Target: putative dehydrogenase from Thermoprotei (the sequence may be one domain of it): MRIAVVGSRGFGTVHLAAMSRLRDEGLDIEYYTYSSSEQEARSLAERFGAAGYFTSYDEVLSSRVDAVDLVVSHDAHAIMAIRAFSAGKHVILEKPMTRTLEEAQAIVEAAERSASGS
Starting design, a nanobody numbered straight along the chain shown: QVQLQESGGGLVQPGGSLRLSCAASGSTSGIEAMGWYRQAPGKQRELVAAILSSGRIYYADSVKGRFTISRDNAKNTVYLQMNSLKPEDTAVYYCTAHTAEDDELYWGQGTQVTVSS

Predicted starting complex, target first:
Amino acid sequence: MRIAVVGSRGFGTVHLAAMSRLRDEGLDIEYYTYSSSEQEARSLAERFGAAGYFTSYDEVLSSRVDAVDLVVSHDAHAIMAIRAFSAGKHVILEKPMTRTLEEAQAIVEAAERSASGS
Amino acid sequence: QVQLQESGGGLVQPGGSLRLSCAASGSTSGIEAMGWYRQAPGKQRELVAAILSSGRIYYADSVKGRFTISRDNAKNTVYLQMNSLKPEDTAVYYCTAHTAEDDELYWGQGTQVTVSS
Repeated sequence: MRIAVVGSRGFGTVHLAAMSRLRDEGLDIEYYTYSSSEQEARSLAERFGAAGYFTSYDEVLSSRVDAVDLVVSHDAHAIMAIRAFSAGKHVILEKPMTRTLEEAQAIVEAAERSASGS
Repeated sequence: QVQLQESGGGLVQPGGSLRLSCAASGSTSGIEAMGWYRQAPGKQRELVAAILSSGRIYYADSVKGRFTISRDNAKNTVYLQMNSLKPEDTAVYYCTAHTAEDDELYWGQGTQVTVSS
């Protein structure tokens, strides 16, 4: 499975570390880094042992990747996910949805039950 | 850089209609999607409708059949035709654009839509 991790700030590196660990544990995945800065995208790819990198979201969506892991702001996530679906890509869902203590707890519990790379 | 200017908001009675417009200017050749978000008092912003450069369209379930997004031939202006308006459609409506080179949205300043008897 080929996955592009989209999001260069903070949580993007946590997701890349998780991808690297899953590959080392024997999961059949090929992952890619993304940044609008080529230097940063390449550096992330080297640091995390990625198969390659992208410098635009259009490159990601026109590539042979099967899925995108959107590590972006809540507002950007919806439009970027729609673009991915229209390009025939799967989206690994990661939504910050916390409004109350009950919502926060439900999100944490759902994240703990979901082991698929989010 | 993309600049977005909304217009067409206002006060309307339940069941009424409004048409929002959003004109894009600046570096518009890289725009891959334009859309409308709304934010009601005390709520998070939500995507209402989007149109991709391919012409593909998305609607939130809450507005399907009532709202229509469209783009003119110049592709620098999008419209949101809002029919059968309900009090729960009351919100600030924001035009957005997403470009090929960015992982963030460009935002307009917003236009108020109020549905009240």
Every effect on binding described below comes from a computed interface score, and the structures are modelled too; nothing here was measured in an experiment.

The first step is L52I, in CDR2 of the nanobody. In the starting design, which serves as the first baseline, binder L52 packs against I82 and R83 on a helix of the target. Isoleucine has the same number of atoms and is just as greasy, but it branches closer to the backbone. Does that small change of shape matter here?

Result: L52I underperforms in silico, and the baseline keeps its leucine. The model gives no reliable placement for I52, so its contacts can't be read. Since size and polarity hardly change, the likely culprit is side-chain shape.

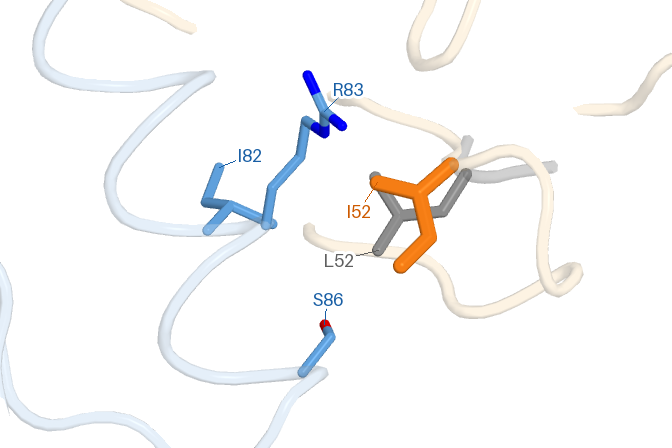
L52I in close-up, with the old side chain in gray, the new one in orange and target residues I82, R83 and S86 in blue. Only one of the repeated predictions is pictured each time, with dashes for its possible hydrogen bonds; the text goes by what most predictions agree on, which may be fewer bonds.

The next step makes two substitutions in CDR1, E32H and A33E. Binder E32 lies against target D58 and R83, one acidic and one basic, so it has a like charge and an opposite charge for neighbors. Binder A33 only grazes target I79 and R83. The pair moves the acidic group one place along the loop and puts an imidazole where it was. Is position 33 as good a home for the acid as position 32?

Result: the pair is computed to be unfavorable, so neither substitution is kept. The new side chains have no dependable modelled position. One possible reason is that the acid is no longer where it can sit beside R83, but the two changes came together and can't be judged separately.

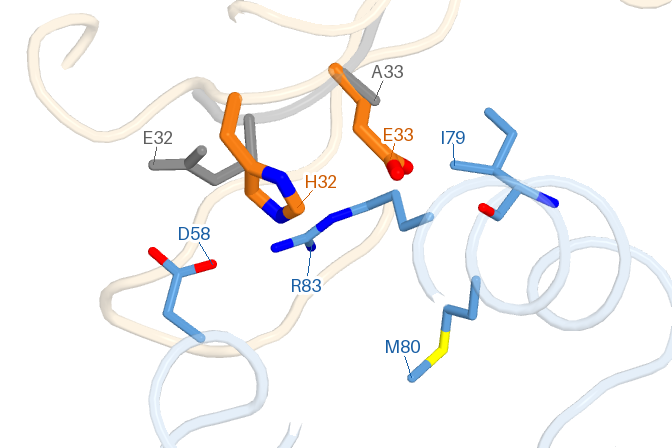
E32H and A33E laid onto the earlier design's pose, near target residues D58, I79, M80 and R83.

CDR3 comes next, with T99D. Binder T99 makes only a marginal contact with target R83. Aspartate is close to threonine in size but carries a negative charge, and a basic residue is not far away. Would the added charge find a partner?

Result: T99D comes out behind in the prediction, and T99 stays in the baseline. The new side chain isn't placed with confidence, so there is no sign that it pairs with R83. The contacts don't explain the drop; a charge without a settled partner is one possibility.

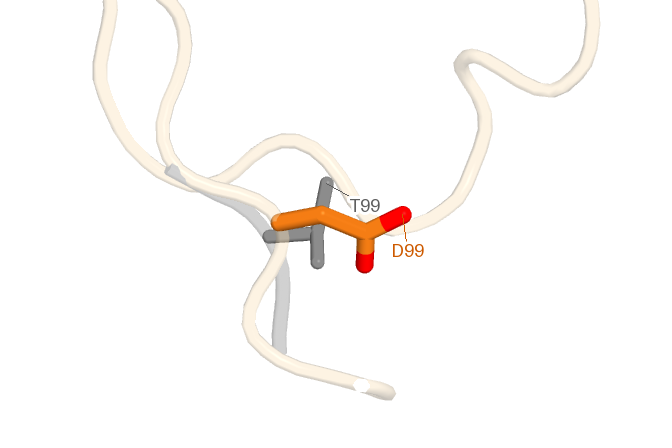
T99D laid onto the earlier design's pose, with no target residue close enough to be drawn.

Further along CDR3, one step combines D102S and D103G. Binder D102 just reaches target Y34, while binder D103 packs against both Y34 and M80. The substitutions remove two negative charges, and glycine leaves no side chain at all at 103. Are these acids useful, or just crowded together?

Result: the double substitution is disfavored by the calculation, and both aspartates remain. No trustworthy contacts are available for S102 or G103. Losing the D103 side chain, which had the larger contact, may account for the drop, though D102S could contribute as well.

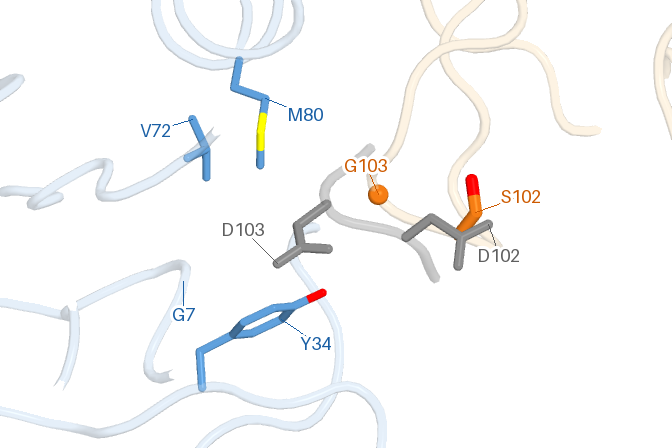
D102S and D103G in close-up, with target residues G7, Y34, V72 and M80.

Now consider E32D in CDR1 together with E104G in CDR3. Binder E32 still sits by target D58 and R83, and aspartate would keep its charge on a shorter side chain. Binder E104 has a slight contact with target A76, and glycine would remove both its charge and its side chain. Can the interface spare this much reach?

Result: the pair is inferior by the score, and the baseline is unchanged. Neither new residue has a pose worth interpreting. A shorter acid at 32 and a missing one at 104 both reduce what the binder can offer, but this step can't say which loss matters more.

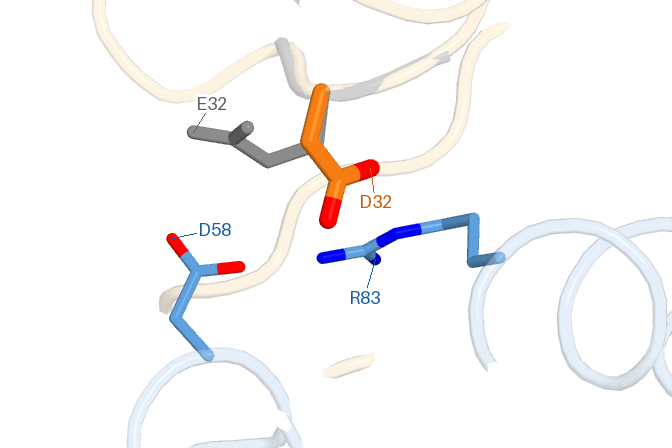
E32D laid onto the earlier design's pose, beside target residues D58 and R83.

E32R and H98S are tried together in the following step. Arginine at 32 would put a positive charge near target D58, but also near target R83. Binder H98, in CDR3, has a much larger role: it packs on target Y57, I79, M80 and R83, and hydrogen-bonds to R83. Serine is polar too, but far smaller and not aromatic. Does the new charge at 32 make up for the smaller residue at 98?

Result: in silico, the combination underperforms the baseline, so E32 and H98 are retained. The variant's contacts can't be trusted in detail. Serine is probably too small to cover the four target residues that H98 reaches, although the arginine may also do harm beside R83.

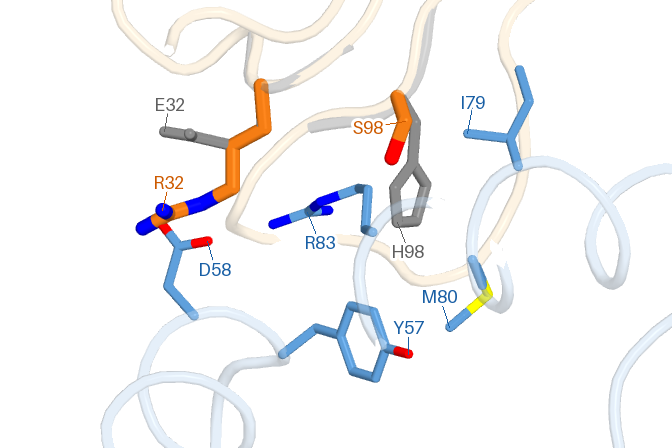
E32R and H98S laid onto the earlier design's pose, around target residues Y57, D58, I79, M80 and R83.

The next step returns to position 103 with a single substitution, D103P. The aspartate, still packed on target Y34 and M80, gives way to proline, which is uncharged and stiffens the backbone. Could a rigid, greasier residue suit the neighboring methionine?

Result: D103P is computed to be unfavorable, and the aspartate stays. P103 has no well-defined modelled contacts. Proline, like the glycine tried earlier, lacks the acid's charge and polarity, which is a plausible reason for the drop; the stiffer backbone could be another.

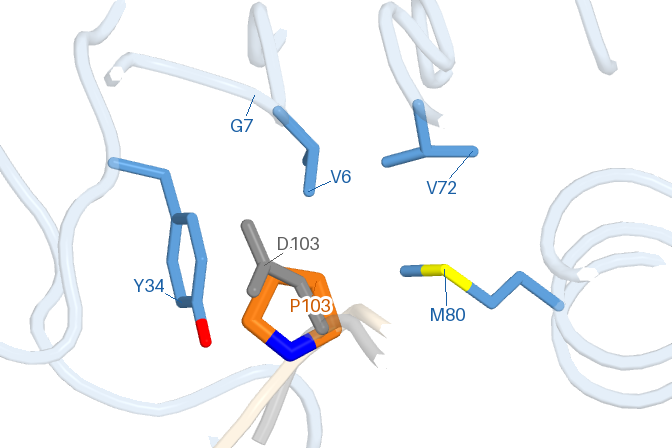
D103P in close-up, with target residues V6, G7, Y34, V72 and M80.

In CDR2, the step is Y58K. Binder Y58 packs on target I82. Lysine is long and flexible but charged, and it gives up the aromatic ring. How much does the interface depend on that ring?

Result: the substitution is computed to be roughly neutral, neither ahead nor behind by a meaningful margin, and the baseline keeps Y58. The pose of K58 is too uncertain to show whether it still meets I82. What can be inferred is modest: the tyrosine ring doesn't seem essential here.

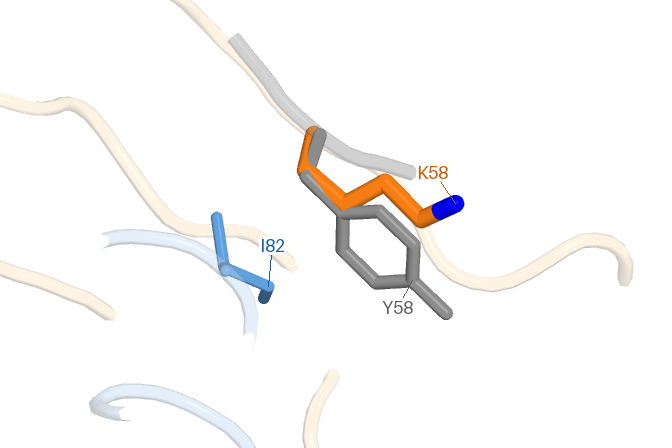
Y58K in close-up, with target residue I82.

The following step is A100G in CDR3. Binder A100 forms a backbone-to-backbone hydrogen bond with target Y57, and its small side chain packs on target D58. Glycine removes that methyl group and makes the loop more flexible. Is the methyl's contact worth more than the freedom?

Result: A100G outperforms the baseline in silico and is carried forward. G100 is modelled with backbone-to-backbone hydrogen bonds to both Y57 and D58. The likely reason is size: without the methyl group, the loop's backbone can sit closer to the target's.

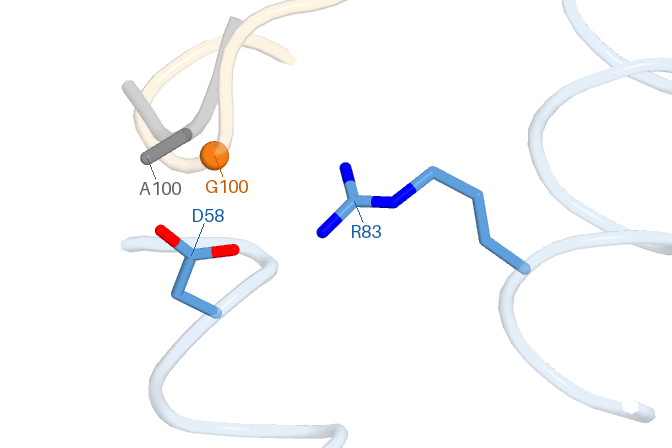
A100G in close-up, with target residues D58 and R83.

With G100 now in the baseline, a step combines A33H in CDR1 and E104N in CDR3. Binder A33 packs on target R83, and binder E104 hydrogen-bonds to target S73. Histidine is much bulkier than alanine, while asparagine stays polar but loses the charge and some length. Is there room at 33, and does 104 need its acid?

Result: the pair falls far behind in the prediction, and neither substitution is kept. The model doesn't settle on contacts for either residue. Histidine may be too large for a spot that holds alanine, but the loss of the E104 acid is an equally open explanation.

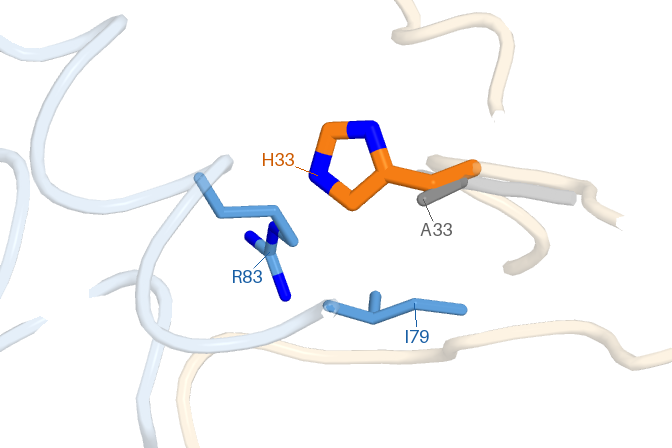
A33H laid onto the earlier design's pose, near target residues I79 and R83.

Position 52 in CDR2 comes up again, this time as L52W. Binder L52 still packs on target I82 and R83. Tryptophan is also hydrophobic, but far larger, and its flat ring system could cover more of the helix. Does more surface mean a better fit?

Result: L52W is strongly disfavored by the calculation, and leucine remains. W52 can't be placed reliably. The probable reason is bulk, and together with the result for isoleucine it suggests that this site is selective about shape as well as greasiness.

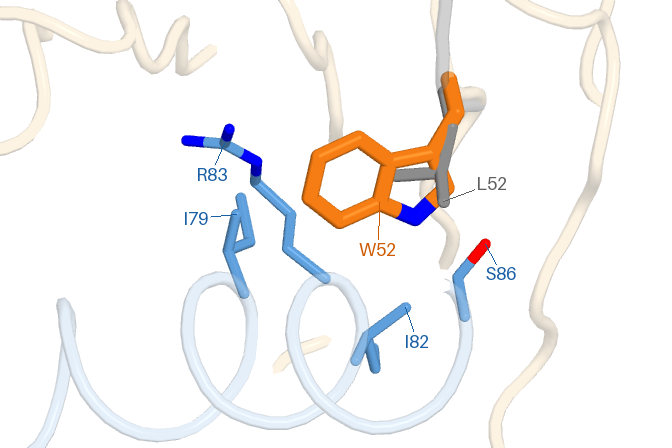
L52W laid onto the earlier design's pose, with target residues I79, I82, R83 and S86.

Near the end of CDR3, the step is L105T. Binder L105 packs on target D75, A76 and I79. Threonine is smaller and carries a hydroxyl, so it trades greasy surface for some polarity. With an aspartate among the neighbors, might that be a fair exchange?

Result: it isn't, by this calculation: L105T is far inferior by the score, and L105 stays. No firm contacts can be read for T105. The smaller, more polar side chain probably fills the space beside A76 and I79 less well.

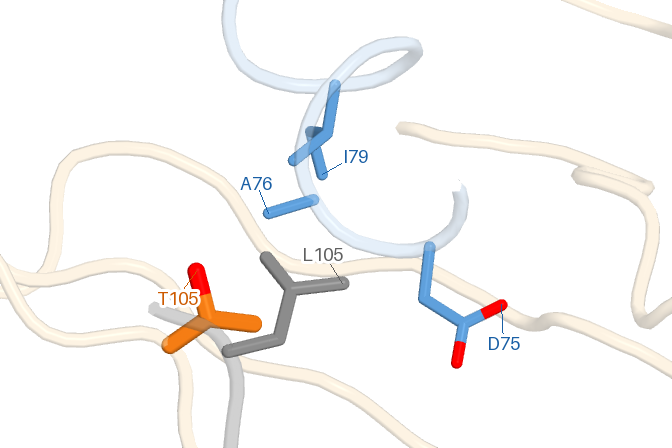
L105T in close-up, with target residues D75, A76 and I79.

The next step pairs Y58N in CDR2 with E101K in CDR3. Binder Y58 packs on target I82, and asparagine would be smaller and polar. Binder E101 has only light contacts with target Y34, S36, T55 and S56, and lysine would reverse its charge. What happens when one loop loses a ring and the other gains a positive charge?

Result: the pair comes out ahead in the prediction, and both substitutions join the baseline. N58 still packs on I82, while K101 packs on S56 and makes a hydrogen bond to Y34 through its backbone. The firmer contacts at 101 are a plausible source of the gain, but neither substitution was tested alone in this baseline.

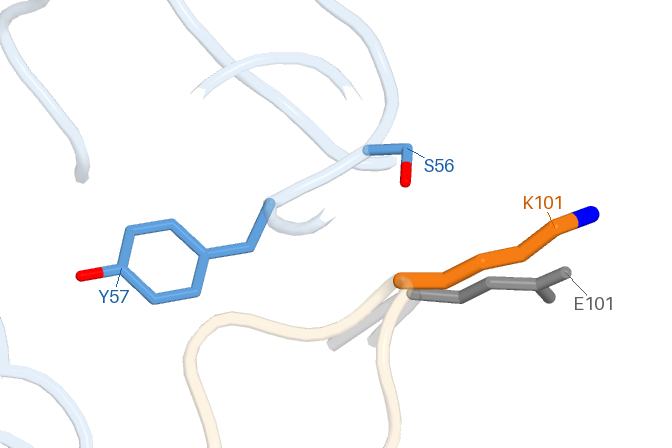
E101K in close-up, with target residues S56 and Y57.

From this baseline, the step is E104R in CDR3. Binder E104 makes a faint contact with target A76. Arginine is longer and reverses the charge. Could the extra reach gain a better hold?

Result: E104R underperforms in silico, so the glutamate is kept. R104 finds no lasting contact with the target, and the model also loses the packing of binder H98 on Y57 and the K101 backbone hydrogen bond to Y34. The reversed charge may unsettle the loop, but that is only an inference.

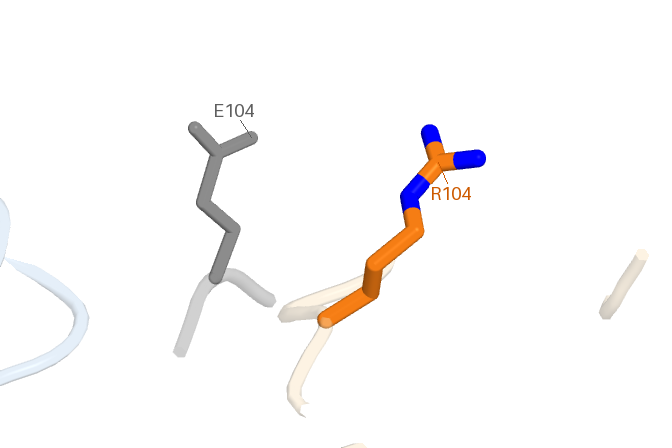
E104R, with the old binder laid onto the new pose and no target residue close enough to be drawn.

The step after that is G100A, which puts the methyl group back. In the baseline, binder G100 has backbone-to-backbone hydrogen bonds with target Y57 and D58. Now that residues 58 and 101 have changed, does glycine still earn its place?

Result: G100A is computed to be unfavorable, and glycine remains. A100 packs on D58, but its two backbone hydrogen bonds are gone. Elsewhere E32 packs on D58 and E104 hydrogen-bonds to S73, while D103 no longer packs on M80. As before, the added methyl probably keeps the backbones from meeting as closely.

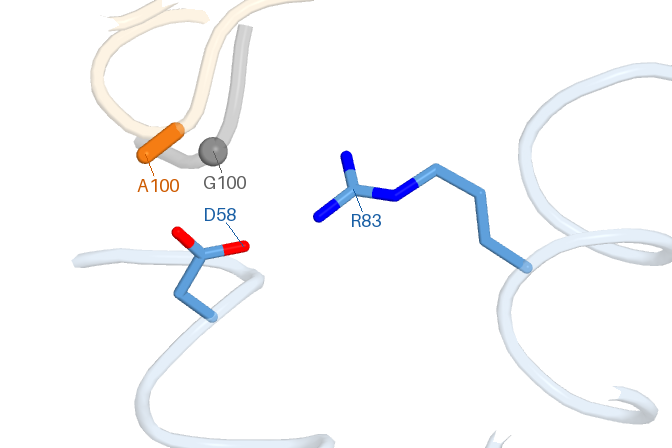
G100A in close-up, with target residues D58 and R83.

R56Y in CDR2 and H98E in CDR3 form the next step. Binder R56 packs on target S86. Binder H98 packs on target Y57, I79, M80 and R83, and hydrogen-bonds to R83. Tyrosine would replace a positive charge with a ring, and glutamate would offer R83 an opposite charge in place of histidine's ring. Would a charge pair at 98 be stronger than what is there?

Result: the pair is far behind by the score, and both original residues stay. The modelled contacts are too unsure to show whether E98 pairs with R83. Glutamate is a poor match for the greasy and aromatic surfaces of I79, M80 and Y57, which may explain the drop, though R56Y could share the blame.

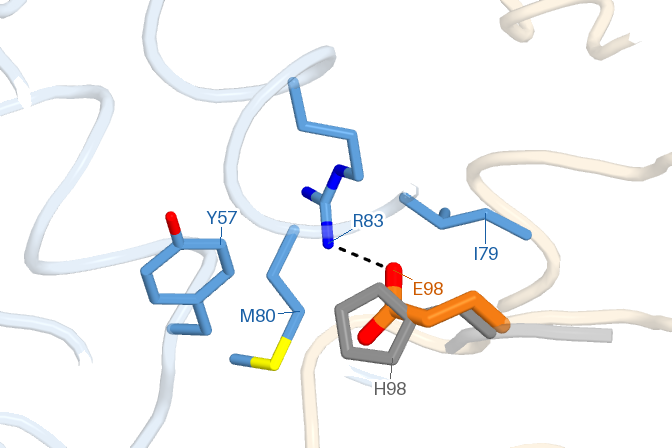
H98E in close-up, with target residues Y57, I79, M80 and R83.

Position 99 in CDR3 returns with T99Y. Binder T99 still only brushes target R83. Tyrosine adds a large aromatic ring with a hydroxyl at a position that has had little to do with the target. Is there anything for it to do?

Result: T99Y is strongly favored by the calculation and becomes part of the baseline. Yet Y99 itself has no steady contact with the target. The changes are next door: G100 gains a backbone hydrogen bond to R83 and K101 a backbone-to-backbone one with Y57, while H98 loses its hydrogen bond to R83 and G100 its bond with Y57. The benefit may be indirect, through the loop, but the contacts don't prove it.

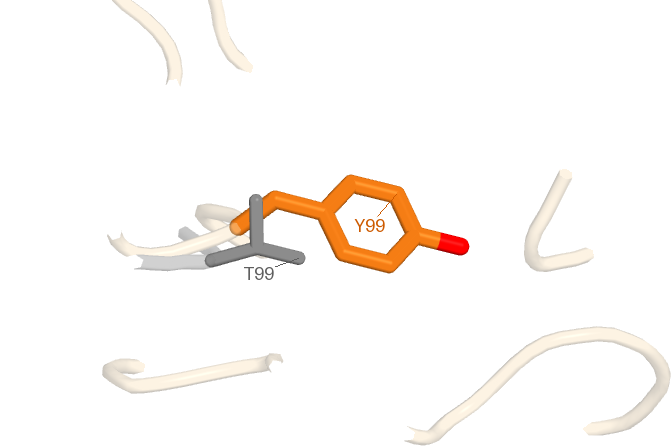
T99Y in close-up, with no target residue close enough to be drawn.

Another step tests position 105, with L105P. Binder L105 still packs on target D75, A76 and I79. Proline remains hydrophobic but is more compact and restricts the backbone. Is greasiness alone enough at this site?

Result: L105P is far inferior by the score, and the leucine stays. P105 keeps only the packing on A76. E104 gains a hydrogen bond to S73, but E32 no longer packs on R83, nor H98 on Y57. Proline is probably too small to cover what leucine covers.

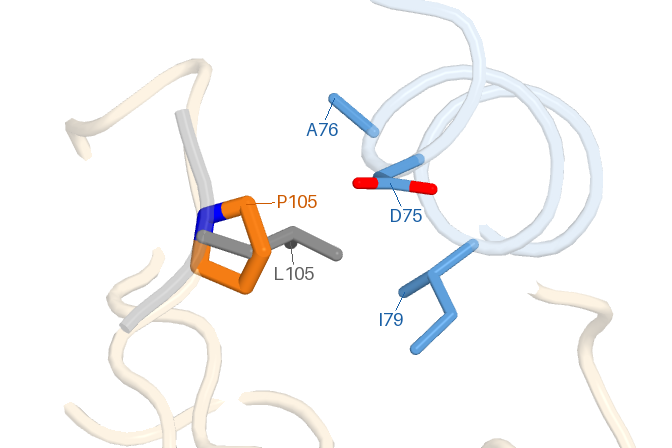
L105P in close-up, with target residues D75, A76 and I79.

The overall best is therefore the baseline that carries Y58N, T99Y, A100G and E101K, and its predicted improvement over the starting design is large.
Final design: QVQLQESGGGLVQPGGSLRLSCAASGSTSGIEAMGWYRQAPGKQRELVAAILSSGRINYADSVKGRFTISRDNAKNTVYLQMNSLKPEDTAVYYCTAHYGKDDELYWGQGTQVTVSS

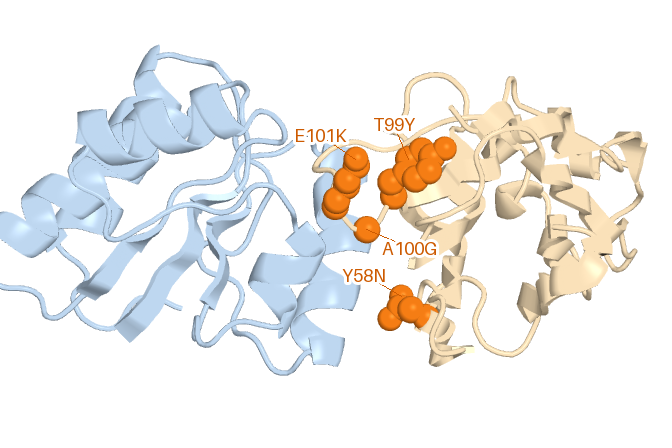
The whole final complex, with the target in pale blue, the binder in pale orange and the side chains that differ from the start as orange spheres.

What does this target want from a binder? The predictions favor a greasy center with polar contacts around it. Binder L105, against target D75, A76 and I79, is best left as leucine: threonine and proline both cost a great deal. Binder L52, against I82 and R83, also favors leucine over isoleucine and, more strongly, over tryptophan. Nearby, binder position 58 is more tolerant, since lysine is about neutral and asparagine appears in a winning pair.

Binder H98 spans Y57, I79, M80 and R83, and a broad aromatic side chain suits that mixed surface. Serine and glutamate both appear in losing steps, though never alone. At position 100, the predictions favor glycine, supported by the substitution in both directions, because the loop's backbone bonds directly to the target. Next to it, tyrosine at 99 helps greatly and aspartate hurts, even though the tyrosine doesn't hold the target itself. Lysine at 101 looks useful beside Y34, S56 and Y57, with the caution that it arrived together with Y58N.

Acids matter at the rim. D103 is worth keeping near Y34 and M80, since proline alone lowers the score and glycine does so in a pair. E104 is best kept too: arginine alone is unfavorable, and in the final model the glutamate forms a salt bridge with target R9. E32 has lost in every exchange tried, always alongside another substitution, so its value is likely but not isolated. The framework also contributes: binder R45 forms a salt bridge with target D75, and Y37 hydrogen-bonds to that residue's backbone; neither was varied.

What the predictions advise against is shrinking or stiffening the leucine at 105, putting bulk at 52, adding a side chain at 100, and removing or reversing the acids of CDR3 at 103 and 104.